User: What is the target, and what is its binding site like?

Reply: It is the GlcG protein from Pseudomonadota, possibly a single domain of it. The site is mostly helical, with some strand and loop, and mixes hydrophobic and charged side chains.

User: Here is the target sequence: MSDRNSVSDVYLRPQITLSAAKKIIAAALNAAKESNLSLSVAVVDAAGDLTAFERSDRASGVTIDVALAKARTAARLQAPSKLFEDFINSGLNSFLATPGVTPLQGGVPVVVDGQVIGAVGVSGASGEEDNAIATRAAAAL

The starting antibody Fv is: VH: EVQLVESGGGLVQPGGSLRLSCAASGFTLNNYSMTWVRQAPGKGLEWVSVIFLFGITAYADSVKGRFTISRHNSKNTLFLQMNSLRAEDTAVYYCAREDGLFGLVVWGQGTTVTVSS VL: DIQMTQSPSSLSASVGDRVTITCRASQSSDDDLNWYQQKPGKAPKLLIFAASISHTGAPSRFSGSGSGTDFTLTISSLQPEDFATYYCQQNKNITRRTFGQGTKLEIK

A model of the two together, with the target as the first chain:
């Protein structure tokens, strides 16, 4: 009845490359220049581990950890970090207790062929500006 | 191949009930926000309902209290339970997968619901 | 709810024409606006998201612009296969993602 070995002991997962991460960061920083914004931009892989990071000269130090946290959140959710911001702002306050999630918009997964290969996080402007730039950068490949 | 297939449509009397199914293949349905969209004959698209990650749901005012969106993880299937059906619920019903709150990227071909005496 | 008003409701144009379709939101949708194409008897297809970003596989002749309340879909050189109905959708309020009424494009 049962095929107990129909699923392999391992599965393959596409991984973002450094080259792709650099393209994403360049897209984010170019968009920031168009709007005269100073930002930190972090790209993580699908597991949420940092792959590349750049900070504009005038972006404050707090933006470093926030950009990374937004990126990691998006990779781990496989969804924009805005999802949790919207949940909490709609009154679902228990979502604040979710471990390892930073519920601030501006983290967006990088999707290729329907699979999350990594994520980008942006910090330094308004939440909406951060998220718009992250969304544009995630689509740069 | 990523695919969505709707079923369960048909002819039903006003006040009746139907349950629509949307079978997903090529991806794990529970990892995505899933949406029902309908289109009455000769009319535009109408957003109906969404189920997000962690089971959070939302509904259009026109169906709230009558329709229930749900999913069954072991069957990889989305459902729409439609109760107290009205003539204005007559439409083609599409299920769709949302990619990261960007938009509805994967669509089924639809199932037709006709509510008529 | 954010109401989405498209104009025109229909138009006819010739192959090679530049076509513009507009969508107006009743309140700001930031850049959170999608455009879909639907051919007769088929499910809709996402063309543009985030107001101006082309979805993978959308022909390059389609472009989106605008922000806030006023958005535009442009087809730079109309092709015979572009006969379809086009819908905008606001994506700012993720619990009420309303569509515009649609714009039917007929090719002469």
């Amino acid at each position: 009845m049962s095929d107990r070995n129909s699923v392999s002991d391992v599965y393959l997962r596409p991984q973002i490359t450094l080259s792709a991460a650099k393209k994403i960061i360049a897209a984010a920083l170019n968009a920031a220049k168009e709007s005269n914004l100073s930002l930190s931009v972090a790209v993580v892989d699908a597991a949420g581990d940092l792959t590349a990071f750049e900070r504009s000269d005038r972006a404050s130090g707090v933006t470093i950890d926030v950009a990374l946290a937004k990126a990691r959140t998006a990779a781990r959710l496989q969804a924009p970090s805005k999802l949790f911001e919207d949940f909490i702002n709609s009154g679902l306050n228990s979502f604040l207790a979710t471990p390892g999630v930073t519920p601030l918009q501006g983290g967006v997964p990088v999707v290729v062929d329907g699979q999350v290969i990594g994520a980008v996080g942006v910090s330094g402007a308004s939440g909406e500006e951060d998220n718009a730039i992250a969304t544009r950068a995630a689509a740069a490949l | 191949e990523v695919q969505l297939v709707e079923s369960g449509g048909g002819l039903v009397q006003p006040g009746g009930s139907l349950r629509l199914s949307c079978a997903a293949s090529g991806f794990t349905l529970n990892n995505y926000s899933m949406t029902w969209v309908r289109q009455a004959p000769g009319k535009g698209l109408e957003w109906v309902s969404v189920i997000f990650l962690f089971g959070i749901t939302a509904y259009a005012d026109s169906v709230k209290g009558r329709f229930t969106i749900s999913r069954h993880n072991s069957k990889n299937t989305l459902f729409l339970q439609m109760n107290s059906l009205r003539a204005e619920d007559t439409a083609v019903y599409y299920c769709a997968r949302e990619d990261g709150l960007f938009g509805l990227v994967v669509w089924g071909q639809g199932t037709t619901v006709t509510v008529s005496s | 709810d954010i109401q989405m008003t498209q104009s025109p409701s229909s138009l006819s144009a010739s192959v090679g024409d530049r076509v513009t379709i507009t969508c107006r939101a009743s309140q700001s949708s930031d850049d959170d606006l999608n455009w879909y194409q639907q051919k007769p008897g088929k499910a809709p297809k996402l063309l543009i998201f985030a107001a101006s970003i082309s979805h993978t596989g959308a022909p390059s002749r389609f472009s989106g612009s605008g922000s806030g309340t006023d958005f535009t879909l442009t087809i730079s050189s109309l092709q015979p296969e572009d006969f379809a109905t086009y819908y905008c959708q606001q994506n700012k309020n993720i619990t009420r993602r309303t569509f515009g009424q649609g714009t039917k494009l007929e090719i002469k």

How should I read the results?

Reply: Every structure and binding effect here is computed, and none is measured. Numbering runs sequentially along each chain. Antibody residues are marked heavy or light, and the rest belong to the target. Each candidate is compared with the reference, the best design so far.

User: What does light I94Y do? That CDR-L3 isoleucine rests against Asp86.

Reply: The swap is predicted to be beneficial, and this candidate becomes the reference. Light Tyr94 lies against Lys82 and Leu83, where its ring probably covers more nonpolar surface, including the lysine's hydrocarbon stem.

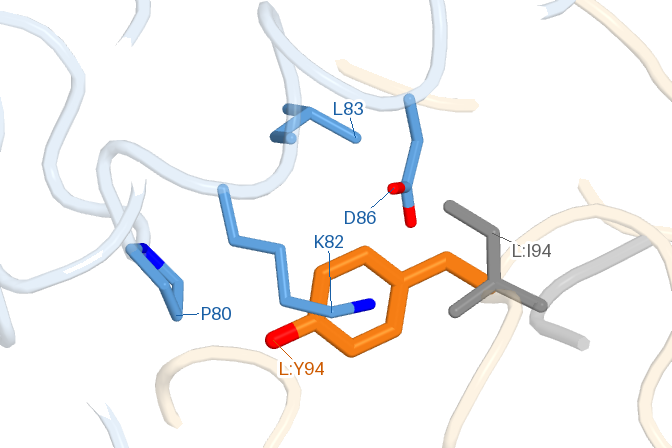
Light I94Y near Pro80, Lys82, Leu83 and Asp86, with the old side chain gray, the new one orange and target residues blue. Only one of the repeated predictions is pictured each time, with dashes for its possible hydrogen bonds; some don't hold up in repeat predictions, and the text doesn't count them.

User: What about heavy R97A + light Y94M? Heavy Arg97 in CDR-H3 grazes Gly114, and light Tyr94 meets Lys82 and Leu83.

Reply: The pair underperforms badly in silico and is dropped. No reliable binding geometry emerges. Losing the ring or disturbing the base of CDR-H3 could be responsible, but the two cannot be separated.

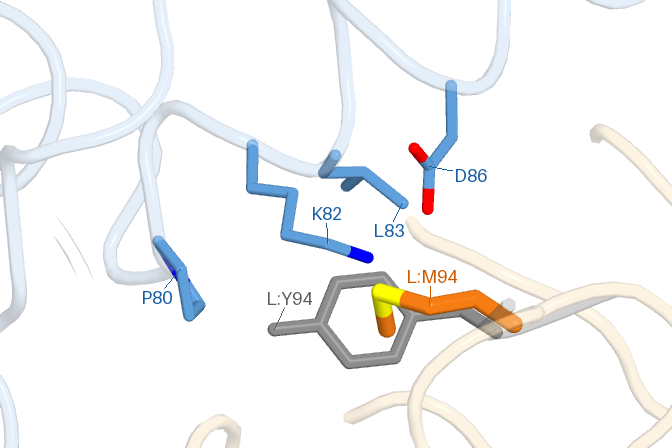
Light Y94M, laid onto the earlier pose, near Pro80, Lys82, Leu83 and Asp86.

User: And light N93T, where the CDR-L3 asparagine only brushes Lys82 and Asp86?

Reply: It is predicted to diminish binding, so the reference stands. The threonine just reaches Asp86, while light Tyr94 leaves Lys82 and Leu83 for Phe87 and a hydrogen bond to Ser90. Branching near the backbone may shift the loop.

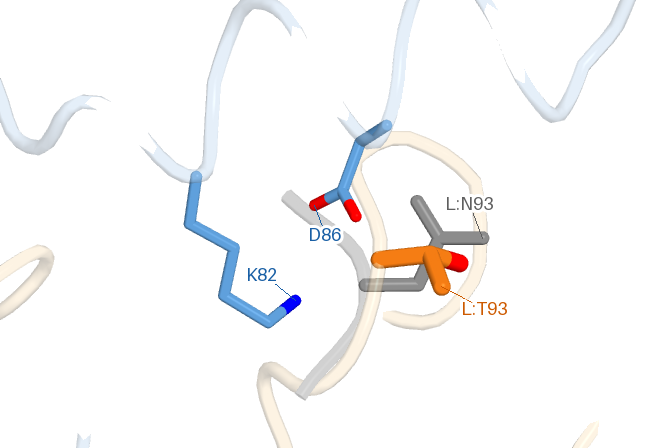
Light N93T beside Lys82 and Asp86.

User: How does light Y94S fare, replacing the ring on Lys82 and Leu83?

Reply: This candidate underperforms in silico. Serine hydrogen-bonds to Asp86 through both backbone and side chain, which apparently cannot repay the lost packing.

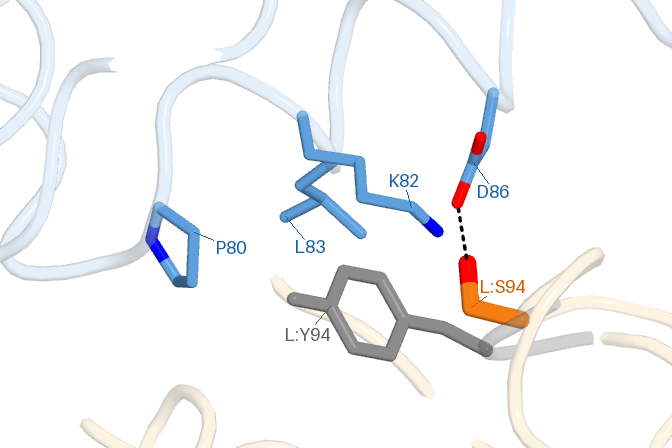
Light Y94S near Pro80, Lys82, Leu83 and Asp86.

User: And light Y94W, at that same contact?

Reply: Tryptophan is predicted to be deleterious, so tyrosine stays. The larger ring settles on Asp86, Phe87, Ser90 and Leu92. Light Phe49 gains Thr135, but light Ile53 loses Ala139 and light Lys92 loses its backbone hydrogen bond to Lys82. Where the ring sits seems to matter more than its size.

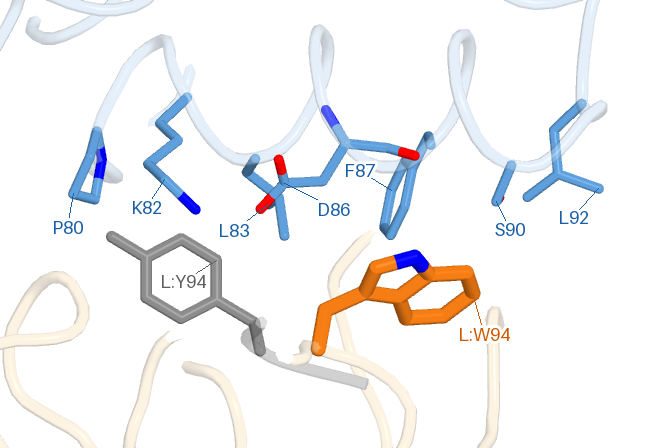
Light Y94W among Lys82, Leu83, Asp86, Phe87, Ser90 and Leu92.

User: What happens with heavy F52L + I56L + D99Y? In CDR-H2, heavy Phe52 touches Leu83 and Phe87, and heavy Ile56 touches Phe87, Leu92 and Phe95. Heavy Asp99 in CDR-H3 skims Gly114.

Reply: Predicted binding falls sharply, and the trio is discarded. The complex has no dependable arrangement. Reshaping two hydrophobic contacts may spoil the fit, though no single swap can be blamed.

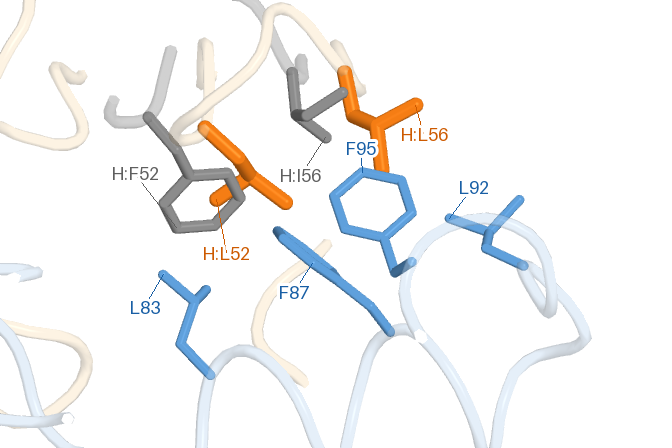
Heavy F52L + I56L near Leu83, Phe87, Leu92 and Phe95.

User: What of light D30I? This CDR-L1 aspartate sits against Glu128, another negative charge.

Reply: It outperforms the reference in silico and replaces it. Isoleucine lies along Glu128, Glu129 and Ala132. Light Asp31 also reaches Ala132, light Tyr94 adds Pro80, and light Lys92 forms a salt bridge with Glu128. Removing the repulsion probably lets the light chain settle against this acidic helix.

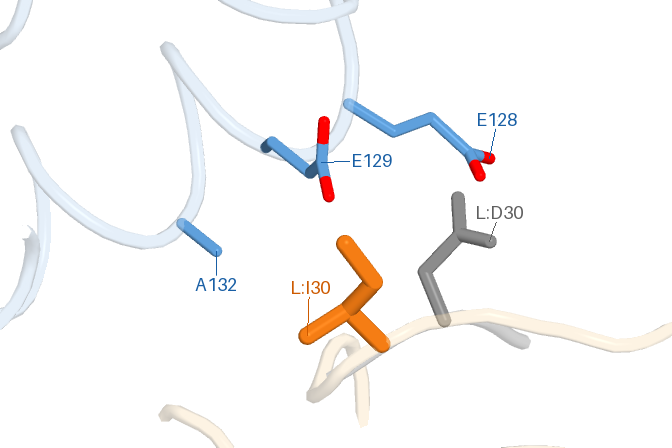
Light D30I beside Glu128, Glu129 and Ala132.

User: How about light N93E, given the asparagine's faint contact with Lys82 and Asp86?

Reply: That is predicted to be neutral and is not kept. Glutamate finds no lasting partner, and light Tyr94 loses Pro80 and a backbone hydrogen bond to Asp86. The contacts do not explain why this is tolerated.

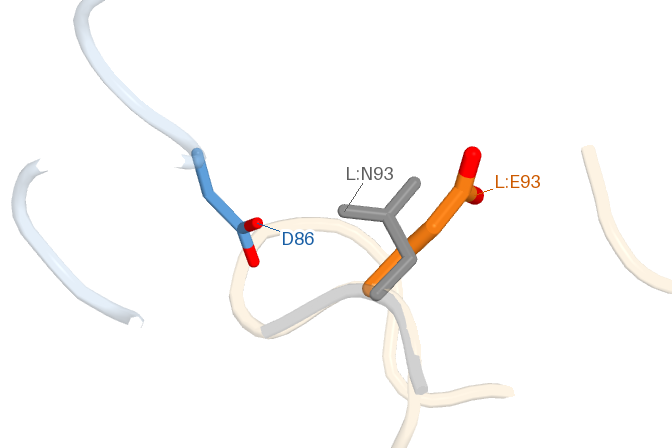
Light N93E near Asp86.

User: What about heavy I56V + light T95L? Heavy Ile56 contacts Phe87, Leu92 and Phe95, while light Thr95 in CDR-L3 has no consistent partner.

Reply: Together they are predicted to boost binding, and both are carried forward. Valine keeps the same partners, and leucine reaches Asp86 and Phe87. Heavy Phe54 gains Leu77 and Phe95, while heavy Leu53 loses Leu77 and heavy Phe102 loses Val111. Fuller coverage of Phe87 may help, but neither swap is tested alone.

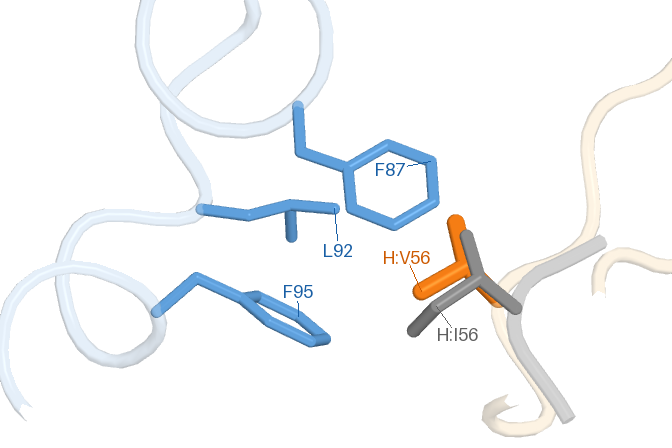
Heavy I56V beside Phe87, Leu92 and Phe95.

User: And light K92D? That CDR-L3 lysine has the salt bridge with Glu128 and a backbone hydrogen bond to Lys82.

Reply: The swap is predicted to be strongly deleterious, so lysine remains. Aspartate makes neither bond and only grazes Lys82, while light Ile30 loses Glu129 and Ala132. A negative charge likely pushes this region away from the glutamates, outweighing new contacts elsewhere with Leu83 and Ser90.

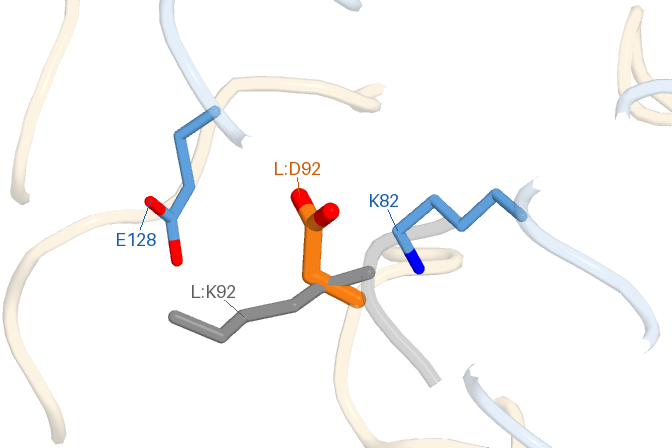
Light K92D near Lys82 and Glu128.

User: What does heavy F52Q do to the ring's contact with Leu83 and Phe87?

Reply: The candidate underperforms in silico and is set aside. Glutamine touches the same residues, and heavy Leu53 gains Leu83. A polar amide is presumably a poorer match than an aromatic ring for this oily surface.

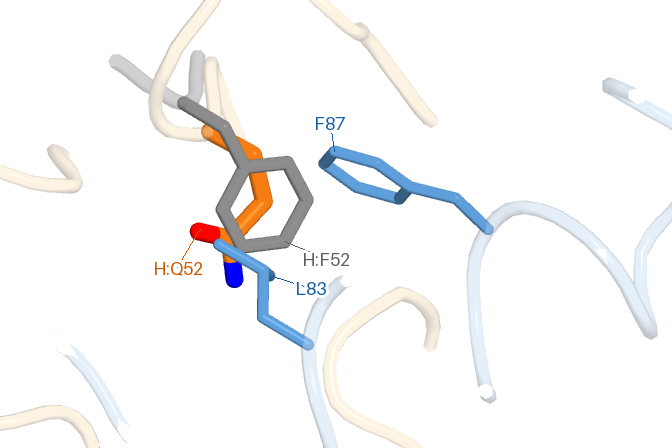
Heavy F52Q against Leu83 and Phe87.

User: How about heavy L53I + heavy F102R + light Y94D? Heavy Leu53 in CDR-H2 brushes Leu77, and heavy Phe102 in CDR-H3 covers Ala79, Pro80 and Leu83. Light Tyr94 meets Pro80, Lys82 and Leu83, with a backbone hydrogen bond to Asp86.

Reply: The combination is predicted to diminish binding, leaving the reference unchanged. Isoleucine reaches Leu83, but arginine only skims Val111, Ala138 and Ala139, and aspartate holds no stable contact. Light Lys92 loses both its bonds. Trading two rings for charges is a plausible cause, though the effects are entangled.

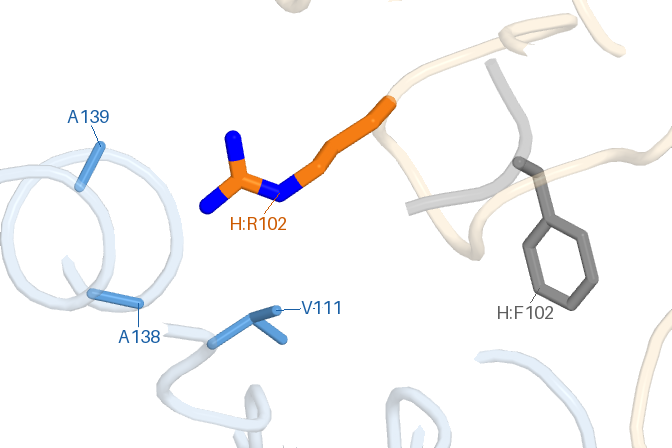
Heavy F102R near Val111, Ala138 and Ala139, with the old binder laid onto the new pose.

User: And heavy L101P, whose CDR-H3 leucine leans on Pro109?

Reply: The effect is predicted to be neutral, and leucine is retained. Proline touches Val108 and heavy Phe102 regains Val111, while heavy Phe54 loses Leu77 and light Ile53 loses Thr135. These changes may simply cancel.

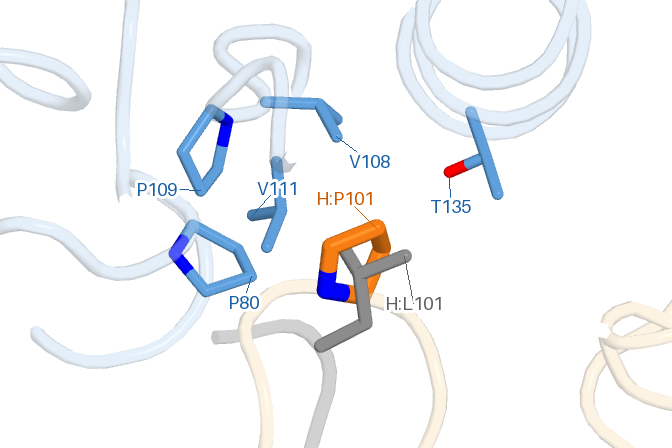
Heavy L101P near Pro80, Val108, Pro109, Val111 and Thr135.

User: What about heavy G100L + light N91Y + light R96N? Heavy Gly100 in CDR-H3 loosely borders Gln78, Ala79, Pro80, Pro109 and Val111. In CDR-L3, light Asn91 grazes Lys82, and light Arg96 has no steady partner.

Reply: This candidate outperforms in silico and becomes the reference. Leucine nestles against Pro80 and Leu83, tyrosine's backbone hydrogen-bonds to Lys82, and light Asn96 stays unengaged. Light Asn93 now rests on Asp86, although light Asp32 comes near the like-charged Glu128. Filling the space beside glycine may help, but no swap is isolated.

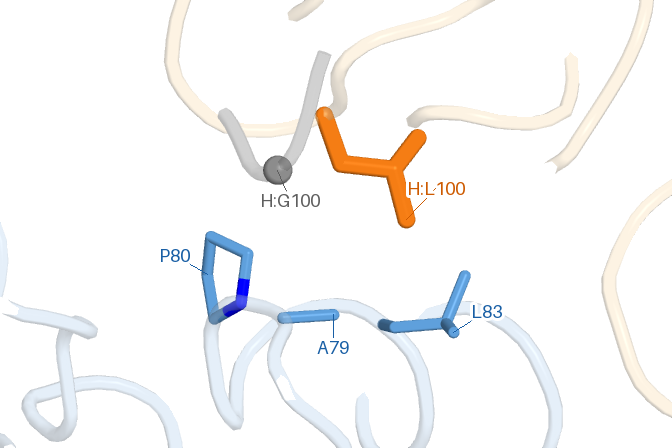
Heavy G100L near Ala79, Pro80 and Leu83, with the old binder laid onto the new pose.

User: Which design is best overall?

Reply: That last candidate, carrying heavy I56V + G100L and light D30I + N91Y + I94Y + T95L + R96N. It far outperforms the start in silico, with a confidently predicted interface.

Its sequences are: VH: EVQLVESGGGLVQPGGSLRLSCAASGFTLNNYSMTWVRQAPGKGLEWVSVIFLFGVTAYADSVKGRFTISRHNSKNTLFLQMNSLRAEDTAVYYCAREDLLFGLVVWGQGTTVTVSS VL: DIQMTQSPSSLSASVGDRVTITCRASQSSIDDLNWYQQKPGKAPKLLIFAASISHTGAPSRFSGSGSGTDFTLTISSLQPEDFATYYCQQYKNYLNRTFGQGTKLEIK

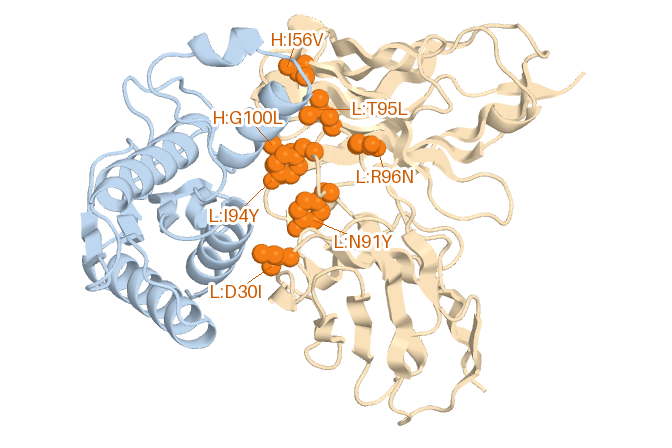
The final complex, with the target pale blue, the binder pale orange and side chains that differ from the start as orange spheres.

User: So what does this target want from a binder?

Reply: The predictions favor hydrophobic cover over Leu83, Phe87 and their neighbors: rings at heavy Phe52 and Phe54, and aliphatic side chains at heavy Val56, heavy Leu100 and light Leu95, although those three arrive in combinations. Heavy Leu101 and Phe102 extend the cover to Val108 and Val111.

At light position 94, they favor tyrosine against Lys82 and Leu83 over isoleucine, serine or tryptophan. Along the acidic helix, they favor nonpolar light Ile30 and positive light Lys92 pairing with Glu128.

They disfavor aspartate at light positions 30 and 92, glutamine in place of heavy Phe52, and threonine at light position 93.